The starting design was a 113-residue nanobody directed against an SH3 domain-containing protein from Pseudomonadota. All structures and binding outcomes described here were computational predictions, not measurements.

Target sequence: MHYIFPDGTFVIATKSYQRFYDDPIVLKAGEAALPIGGKETDIEGWLWCRGDDGREGWVPESWLRQDGSRRIAIRDYNAIELSVASGDRLALIFSEGGYLFCRSREGETGWLPDGIMRLDAGN

Starting nanobody: QVQLQESGGGLVQPGGSLRLSCAASGTGFRGGSMGWYRQAPGKERELVASISRSMRETYAESVEGRFTISRDNVKNTLYLQMNSLKPEDTAMYYCRDYVTNSWGQGTQVTVSS

Folding the sequences together gives this model.
């Protein structure tokens, strides 16, 4: 599910997290992604895809349109995650299927798993 | 393709602790959801704990509060910290990678006085 949050929404990392991939799939709108994950999906609404340059990663299914056996990105997408230390505070921009898209204090953007994040009740 | 190697089992007294490890390697490992299962003699294999790729944790009711699942994405290793062990926890423990439906060969945990 996709949710957009008001400006000034923050989250706090409850655990340290090191991202799994340093150079995952990146797609520009109109580029193809080839699903290569078979029948099983790890989390509903995400596909494991390979791009034309050979990079792989999880892509939200709703950000792709179907074109035969291939999928076409309907917007720019970067699968890069952030790495965080426990207690880090980040701006929350939106959520998608168990992941949060955030901006760090340094201005970097990327994905974080929601299982290690909590809303900052103090805003 | 994906190889899973469990370790850390052994013999322990009731009330004791063990930490299981499952090292993942090979082509096709994607850092997806993983879980620990166990099988006691004469019983079916049962889920003990799982952790999704979004880091959400699930526990069997019989182990909640005593066991903690975790993962290290740098080492590609899944862990199970088992505290307050009981004789009922005696079983072969297996690691599973859900994306590829791969299993390890297991590590034995025996809890007896």

Residues are numbered sequentially along each chain, not by an antibody scheme. In the nanobody's CDR2 loop, Arg53 lay against target Ile43, Trp46, Trp58 and Tyr99 and formed a salt bridge with Asp42. Binder Ser54 rested on target Gly98 and Tyr99, and binder Met55 on Tyr17, Pro113, Gly115 and Ile116. Binder Arg56 and Glu57 paired with target Asp114 and Lys15, respectively.

In CDR1, Phe29 met target Phe20, Arg30 reached Ile36 and Trp48, and Ser33 hydrogen-bonded to Asp42. Framework residues Asn73 and Val74 engaged the target loop carrying Tyr17, Gln18 and Phe20, while Val99 of CDR3 touched target Asp42 and Trp58.

Each design was made by mutating the best nanobody so far, called the reference, and was compared with it. Mutations were carried forward only where stated.

## Design 1: positions 30 and 31

With arginine 30 changed to glutamine and glycine 31 to tyrosine, the binder's predicted hold on the target was much weaker. Gln30 stayed against target Trp48 and gained a backbone hydrogen bond to Trp58, but lost arginine's bond to the Ile36 backbone. Tyr31 settled against target Phe20 and Tyr21, while binder Phe29 lost Phe20 and binder Met55 and Asn73 lost Tyr17. The added ring may have displaced existing contacts.

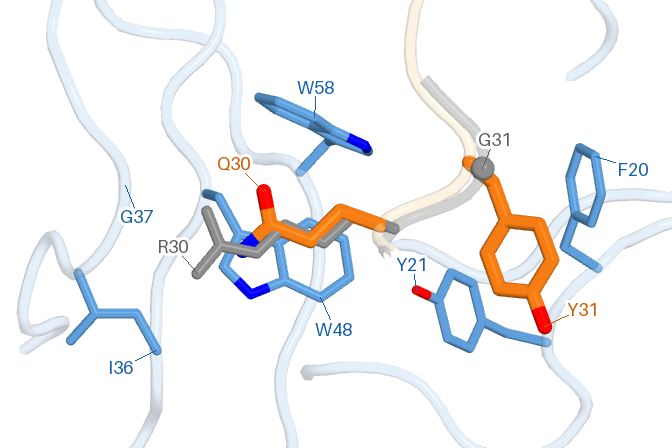
Arginine 30 to glutamine and glycine 31 to tyrosine near target Phe20, Tyr21 and Trp48, with old side chains gray, new ones orange and target residues blue. Throughout, dashed lines are the polar contacts of just the one model drawn; a bond that most other predictions lack is treated as absent in the text.

## Design 2: positions 32 and 54

For the variant combining glycine 32 to arginine with serine 54 to glycine, binding was predicted to deteriorate sharply. Gly32 had only grazed target Asp42, whereas Ser54 had contacted Gly98 and Tyr99 and shared a backbone hydrogen bond with Gly115. No reliable binding arrangement emerged, so added bulk at 32 could not be separated from lost packing at 54.

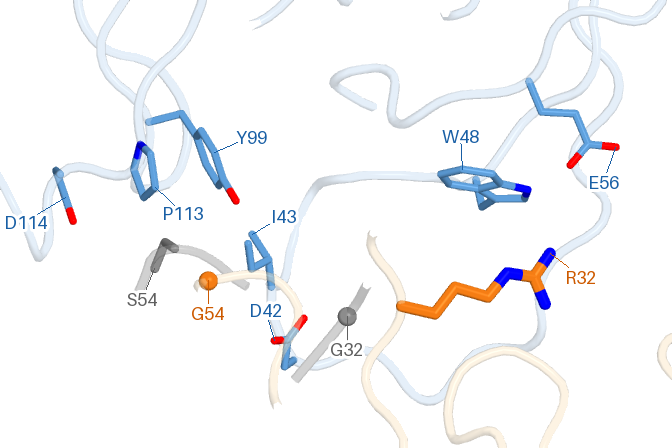
Glycine 32 to arginine and serine 54 to glycine, with target Asp42, Ile43 and Tyr99.

## Design 3: positions 30 and 56

With arginine 30 mutated to glycine and arginine 56 to histidine, computed affinity declined steeply. Gly30 gave up target Ile36 and Trp48, making only a backbone hydrogen bond to Tyr21. His56 touched target Gly115 but replaced the Asp114 salt bridge with a hydrogen bond, as expected of a mostly neutral side chain. Binder Phe29 also moved from target Phe20 to Trp48, and binder Ser33 lost a hydrogen bond to Asp42.

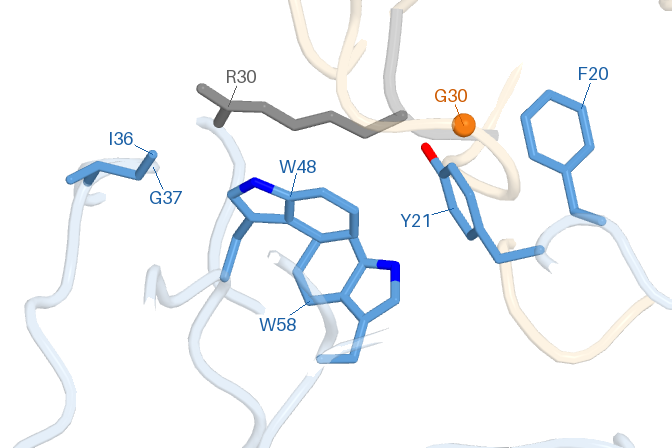
Arginine 30 to glycine, with target Tyr21, Ile36 and Trp48.

## Design 4: position 30

The arginine 30 to tyrosine variant was modelled as a binder about equivalent to the reference, which was retained. Tyr30 lost the hydrogen bond to the target Ile36 backbone, but lay against Gly37 and Trp48 and made backbone hydrogen bonds to Tyr21 and Trp58. These contacts apparently compensated, suggesting that a positive charge was not essential here.

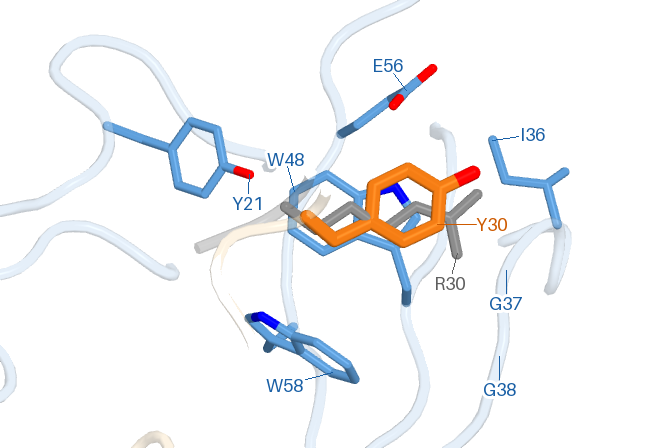
Arginine 30 to tyrosine, with target Tyr21, Gly37, Trp48 and Trp58.

## Design 5: position 54

In the serine 54 to aspartate variant, the modelled hold on the target was far weaker. Serine had fitted against target Gly98 and Tyr99, but the mutant could not be placed with confidence. A plausible cause was a carboxylate forced to shed water close to the like charge of target Asp114.

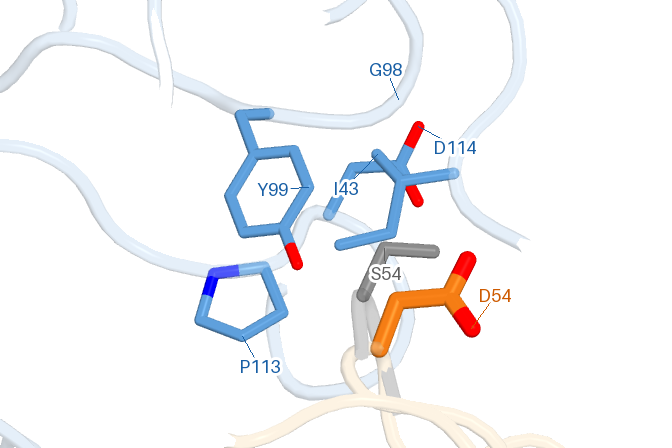
Serine 54 to aspartate, with target Gly98, Tyr99 and Asp114.

## Design 6: position 29

For the phenylalanine 29 to tyrosine variant, binding was predicted to improve. Tyr29 lay against target Phe20 as phenylalanine had, preserving the aromatic pairing. Its hydroxyl had no evident target partner, so these contacts did not explain the gain. This design became the reference, and Tyr29 was carried forward.

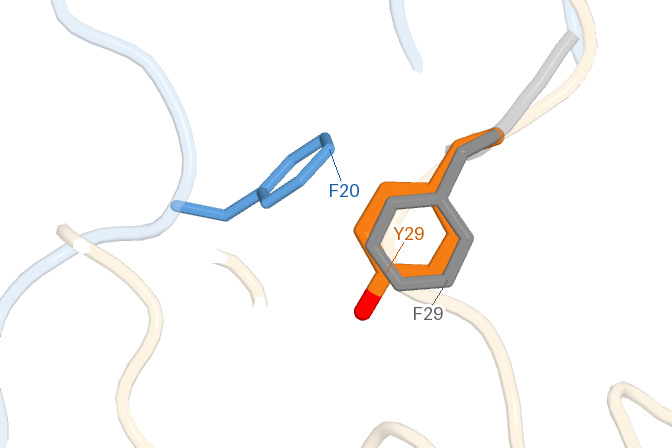
Phenylalanine 29 to tyrosine, with target Phe20.

## Design 7: positions 30 and 54

With arginine 30 changed to tyrosine and serine 54 to threonine, predicted affinity fell sharply. Tyr30 kept target Ile36 and Trp48 and added Tyr21 and Gly37, but lacked the Trp58 contacts that Arg30 made in the new reference. Thr54 retained serine's contacts and added target Ile43, while binder Asn73 lost its hydrogen bond to Tyr17. The earlier tolerance of Tyr30 cast suspicion on the branched threonine, although that result preceded Tyr29.

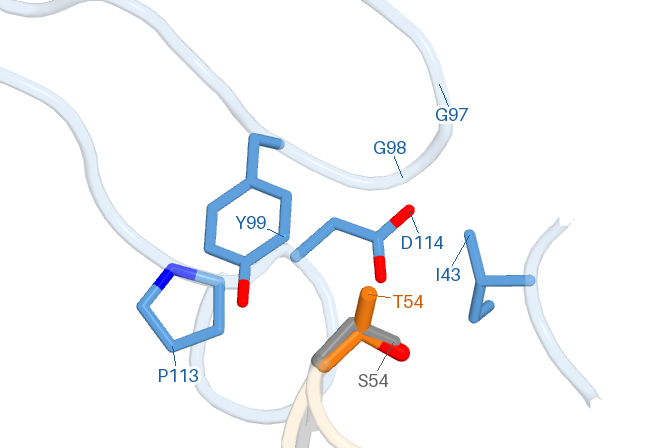
Serine 54 to threonine, with target Ile43, Gly98 and Tyr99.

## Design 8: positions 29 and 54

The variant carrying tyrosine 29 to methionine and serine 54 to glutamate was modelled as a severely compromised binder. Met29 still touched target Phe20 and added a backbone hydrogen bond to Tyr21. Glu54 kept serine's contacts, but binder Asn73 lost its bond to target Tyr17. Losing the aromatic pairing or placing an acid near target Asp114 could each have contributed.

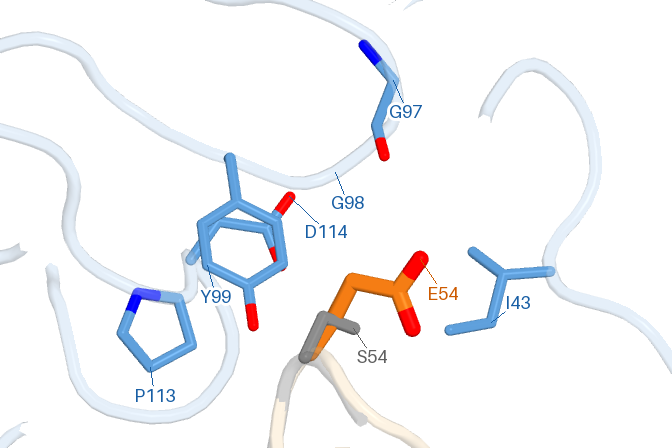
Serine 54 to glutamate, with target Gly98, Tyr99 and Asp114.

## Design 9: positions 31 and 52

After mutation of glycine 31 to leucine and serine 52 to glycine, the expected hold on the target was much weaker. The original residues had made only marginal contact, Gly31 with target Phe20 and Ser52 with Asp42 and Ile43. The modelled complex was too uncertain to interpret, though exchanging glycines could have altered the shape of either loop.

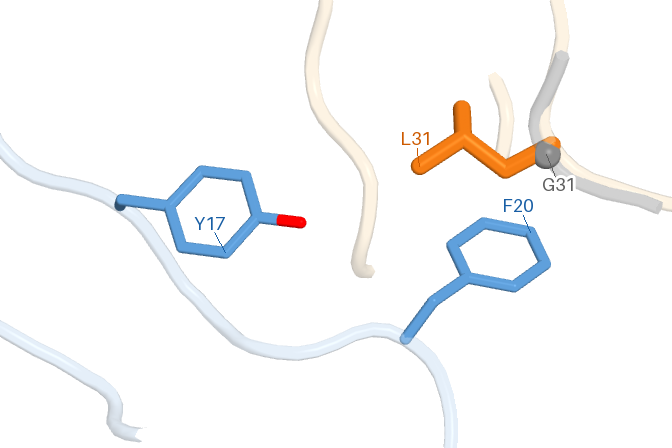
Glycine 31 to leucine, with target Tyr17 and Phe20.

## Design 10: positions 56 and 99

For arginine 56 to glycine together with valine 99 to isoleucine, predicted binding deteriorated greatly. Arg56 had paired with target Asp114, and Val99 had rested on Trp58. The variant had no dependable placement on the target. Glycine could not supply the salt bridge, but crowding by the larger isoleucine remained another possible cause.

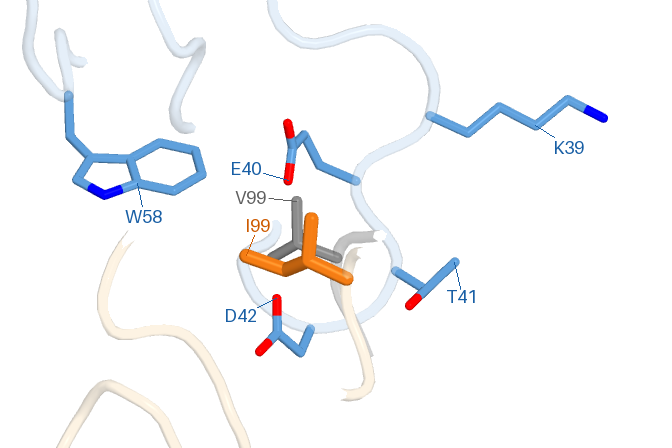
Valine 99 to isoleucine, with target Glu40, Asp42 and Trp58.

## Design 11: positions 54 and 98

With serine 54 changed to asparagine and tyrosine 98 to asparagine, computed affinity improved. Asn54 kept serine's contacts, extended to target Ile43 and Pro113, and hydrogen-bonded to Asp114 and the Gly98 backbone. Binder Asn98 lost tyrosine's contact with target Thr41, and binder Val99 loosened from Trp58.

A neutral amide can donate hydrogen bonds where a carboxylate cannot, which may explain the contrast with aspartate and glutamate at 54. Neither mutation was tested alone, however. Both were carried forward in the new reference.

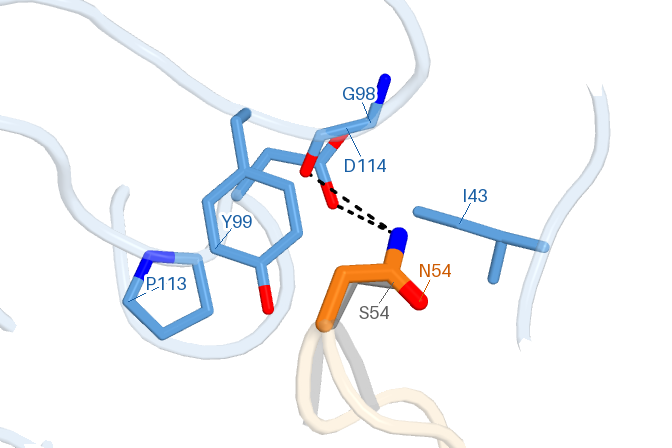
Serine 54 to asparagine, with target Ile43, Gly98, Pro113 and Asp114.

## Design 12: positions 30 and 33

The variant with arginine 30 to threonine and serine 33 to lysine was predicted to be a much poorer binder. Thr30 left target Ile36, Trp48 and Trp58 for Lys39 and the Glu40 backbone. Lys33 stayed against target Asp42, adding a backbone hydrogen bond but no salt bridge. Binder Arg53 traded target Trp46 and Trp58 for a salt bridge with Glu81, and binder Asn73 lost Tyr17. The new polar contacts apparently did not replace the tryptophan packing.

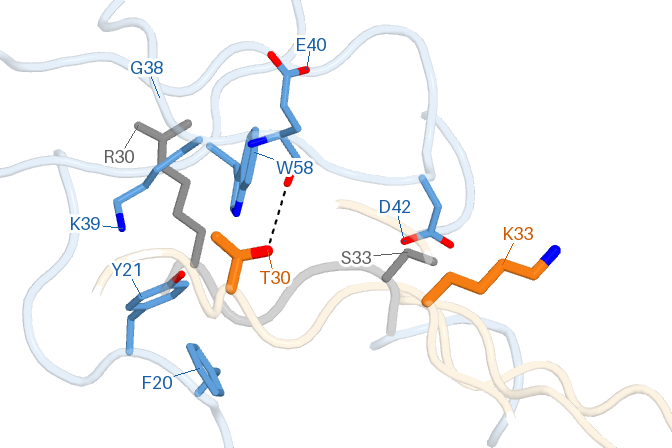
Arginine 30 to threonine and serine 33 to lysine, with target Lys39, Glu40 and Asp42.

## Design 13: positions 53 and 96

With arginine 53 mutated to isoleucine and arginine 96 to lysine, the computed hold on the target was far weaker. In the reference, Arg53 lay against target Trp46, Trp58 and Tyr99. Ile53 gained target Asp42 and Ile43 but lost Trp46 and the side-chain hydrogen bond to Tyr99. Binder Arg30 also lost its bonds to target Ile36 and Trp58. Neither residue at 96 engaged the target consistently, so isoleucine's short, nonpolar side chain was the likelier cause.

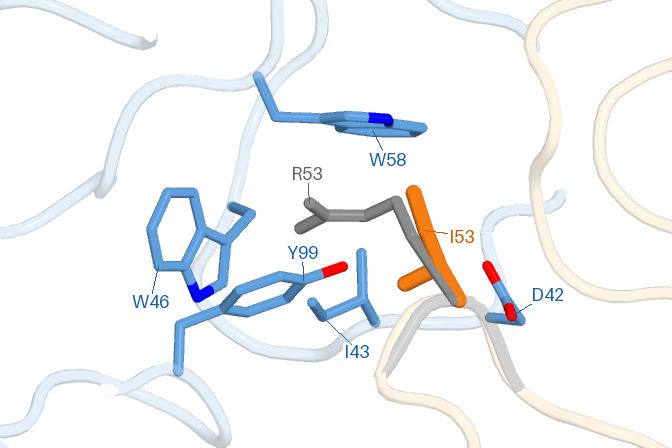
Arginine 53 to isoleucine, with target Trp46, Trp58 and Tyr99.

## Design 14: positions 53 and 101

For arginine 53 to glutamine with asparagine 101 to tyrosine, modelled binding deteriorated sharply. Gln53 reached target Thr41, Asp42 and Ile43 and kept Trp58, but lost Trp46 and held Tyr99 only by a backbone hydrogen bond. Binder Arg30 lost its bonds to target Ile36 and Trp58, and binder Asn73 its bond to Tyr17. Position 101 made no lasting contact either way, suggesting that polarity alone could not replace arginine's reach at 53.

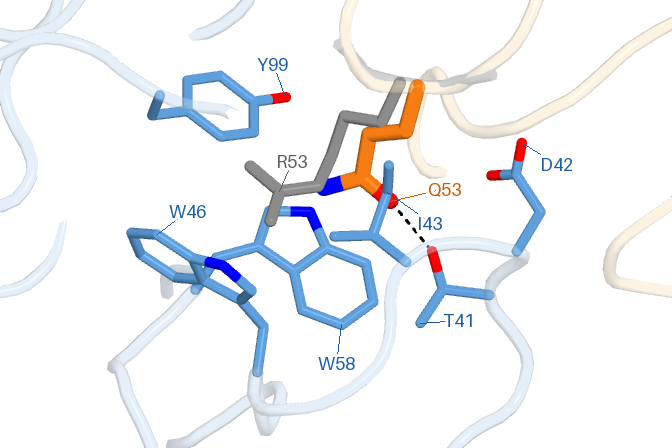
Arginine 53 to glutamine, with target Thr41, Trp46 and Tyr99.

## Design 15: positions 29 and 52

With tyrosine 29 changed to tryptophan and serine 52 to arginine, predicted affinity declined. Trp29 remained on target Phe20, and Arg52, like serine, only brushed Asp42. Binder Arg56 gained contact with target Gly115, but binder Asn54 and Asn73 lost their hydrogen bonds to Gly98 and Tyr17, respectively. The larger side chains found no new partners and may have disturbed their neighbours.

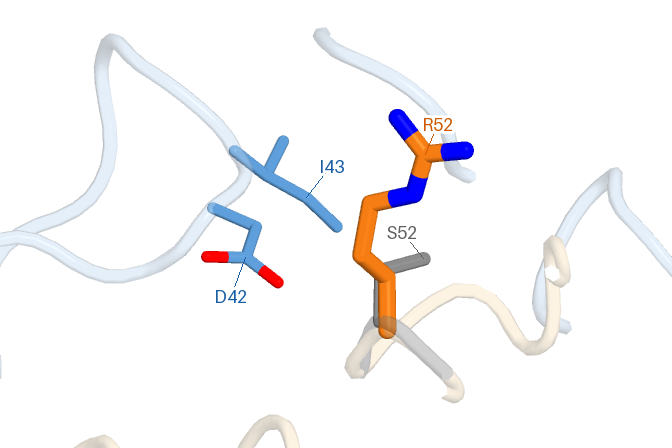
Serine 52 to arginine, with target Asp42 and Ile43.

## Design 16: positions 32 and 99

The variant combining glycine 32 to alanine with valine 99 to alanine was modelled as a compromised binder. Ala32 gained a faint contact with target Trp58, while Ala99 lost valine's equally faint one and still skimmed Glu40. These small differences did not account for the decline.

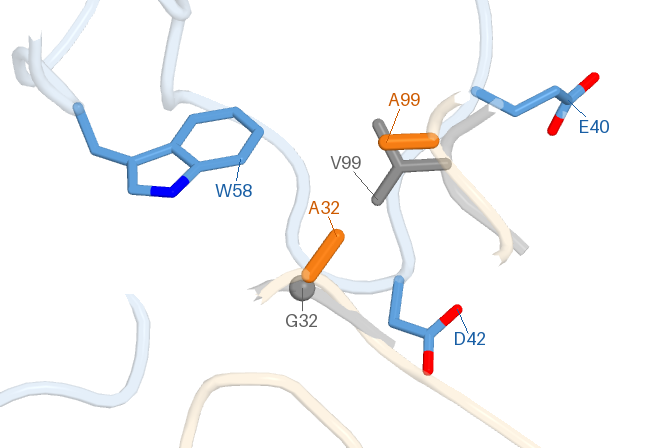
Glycine 32 to alanine and valine 99 to alanine, with target Glu40, Asp42 and Trp58.

## Design 17: position 31

In the glycine 31 to glutamate variant, the predicted hold on the target was weaker. Where glycine had scarcely reached target Phe20, Glu31 lay against Phe20 and Tyr21, hydrogen-bonded to Tyr21 and Trp58, and formed a salt bridge with Lys39. The nanobody shifted, however: Tyr29 lost target Phe20, Arg30 lost Ile36 and Trp48, and Arg53 picked up Tyr17, Phe20 and Glu81. The local gains appeared to cost a more favorable overall fit.

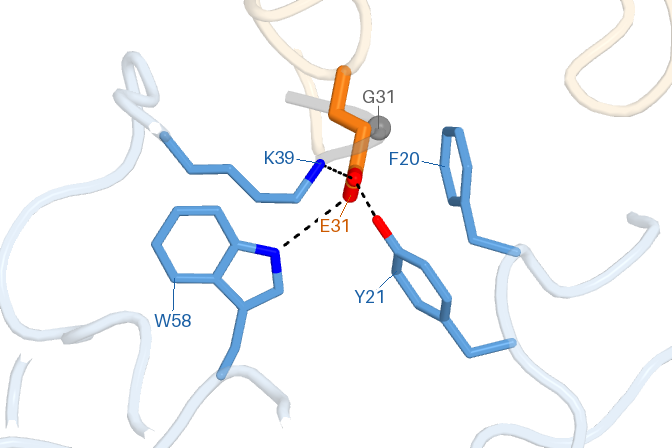
Glycine 31 to glutamate, with target Phe20, Tyr21, Lys39 and Trp58.

## The final design and the target's preferences

Design 11 was the best overall, with a confidently modelled interface and far better predicted binding than the start. It carried phenylalanine 29 to tyrosine, serine 54 to asparagine and tyrosine 98 to asparagine.

Final nanobody: QVQLQESGGGLVQPGGSLRLSCAASGTGYRGGSMGWYRQAPGKERELVASISRNMRETYAESVEGRFTISRDNVKNTLYLQMNSLKPEDTAMYYCRDNVTNSWGQGTQVTVSS

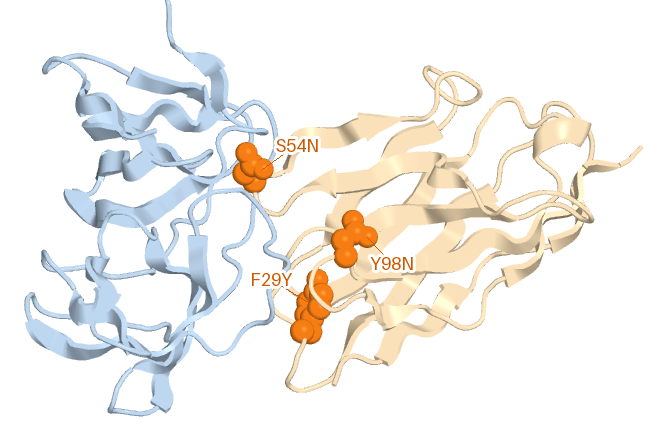
The final complex, with the target pale blue, the binder pale orange and side chains that differ from the start as orange spheres.

The predictions favored an interface centered on CDR2: a long arginine at 53 against target Trp46, Trp58 and Tyr99, and a neutral amide at 54 bonding to Gly98 and Asp114. Alongside these, binder Arg56 paired with target Asp114. The binder's hydrophobic Met55, acidic Glu57 and framework Asn73 and Val74 also carried contacts but were never varied. In CDR1, the predictions favored tyrosine at 29 against target Phe20, and arginine at 30 against Trp48, where tyrosine was comparable in the starting background.

The clearest changes to avoid, each predicted to weaken binding on its own, were aspartate at 54 and glutamate at 31. Paired mutations argued less directly against glycine, threonine or glutamate at 54, shorter side chains at 30, 53 or 56, and replacing the glycines at 31 and 32. New contacts were generally disfavored when they came at the expense of those with the target's aromatic residues.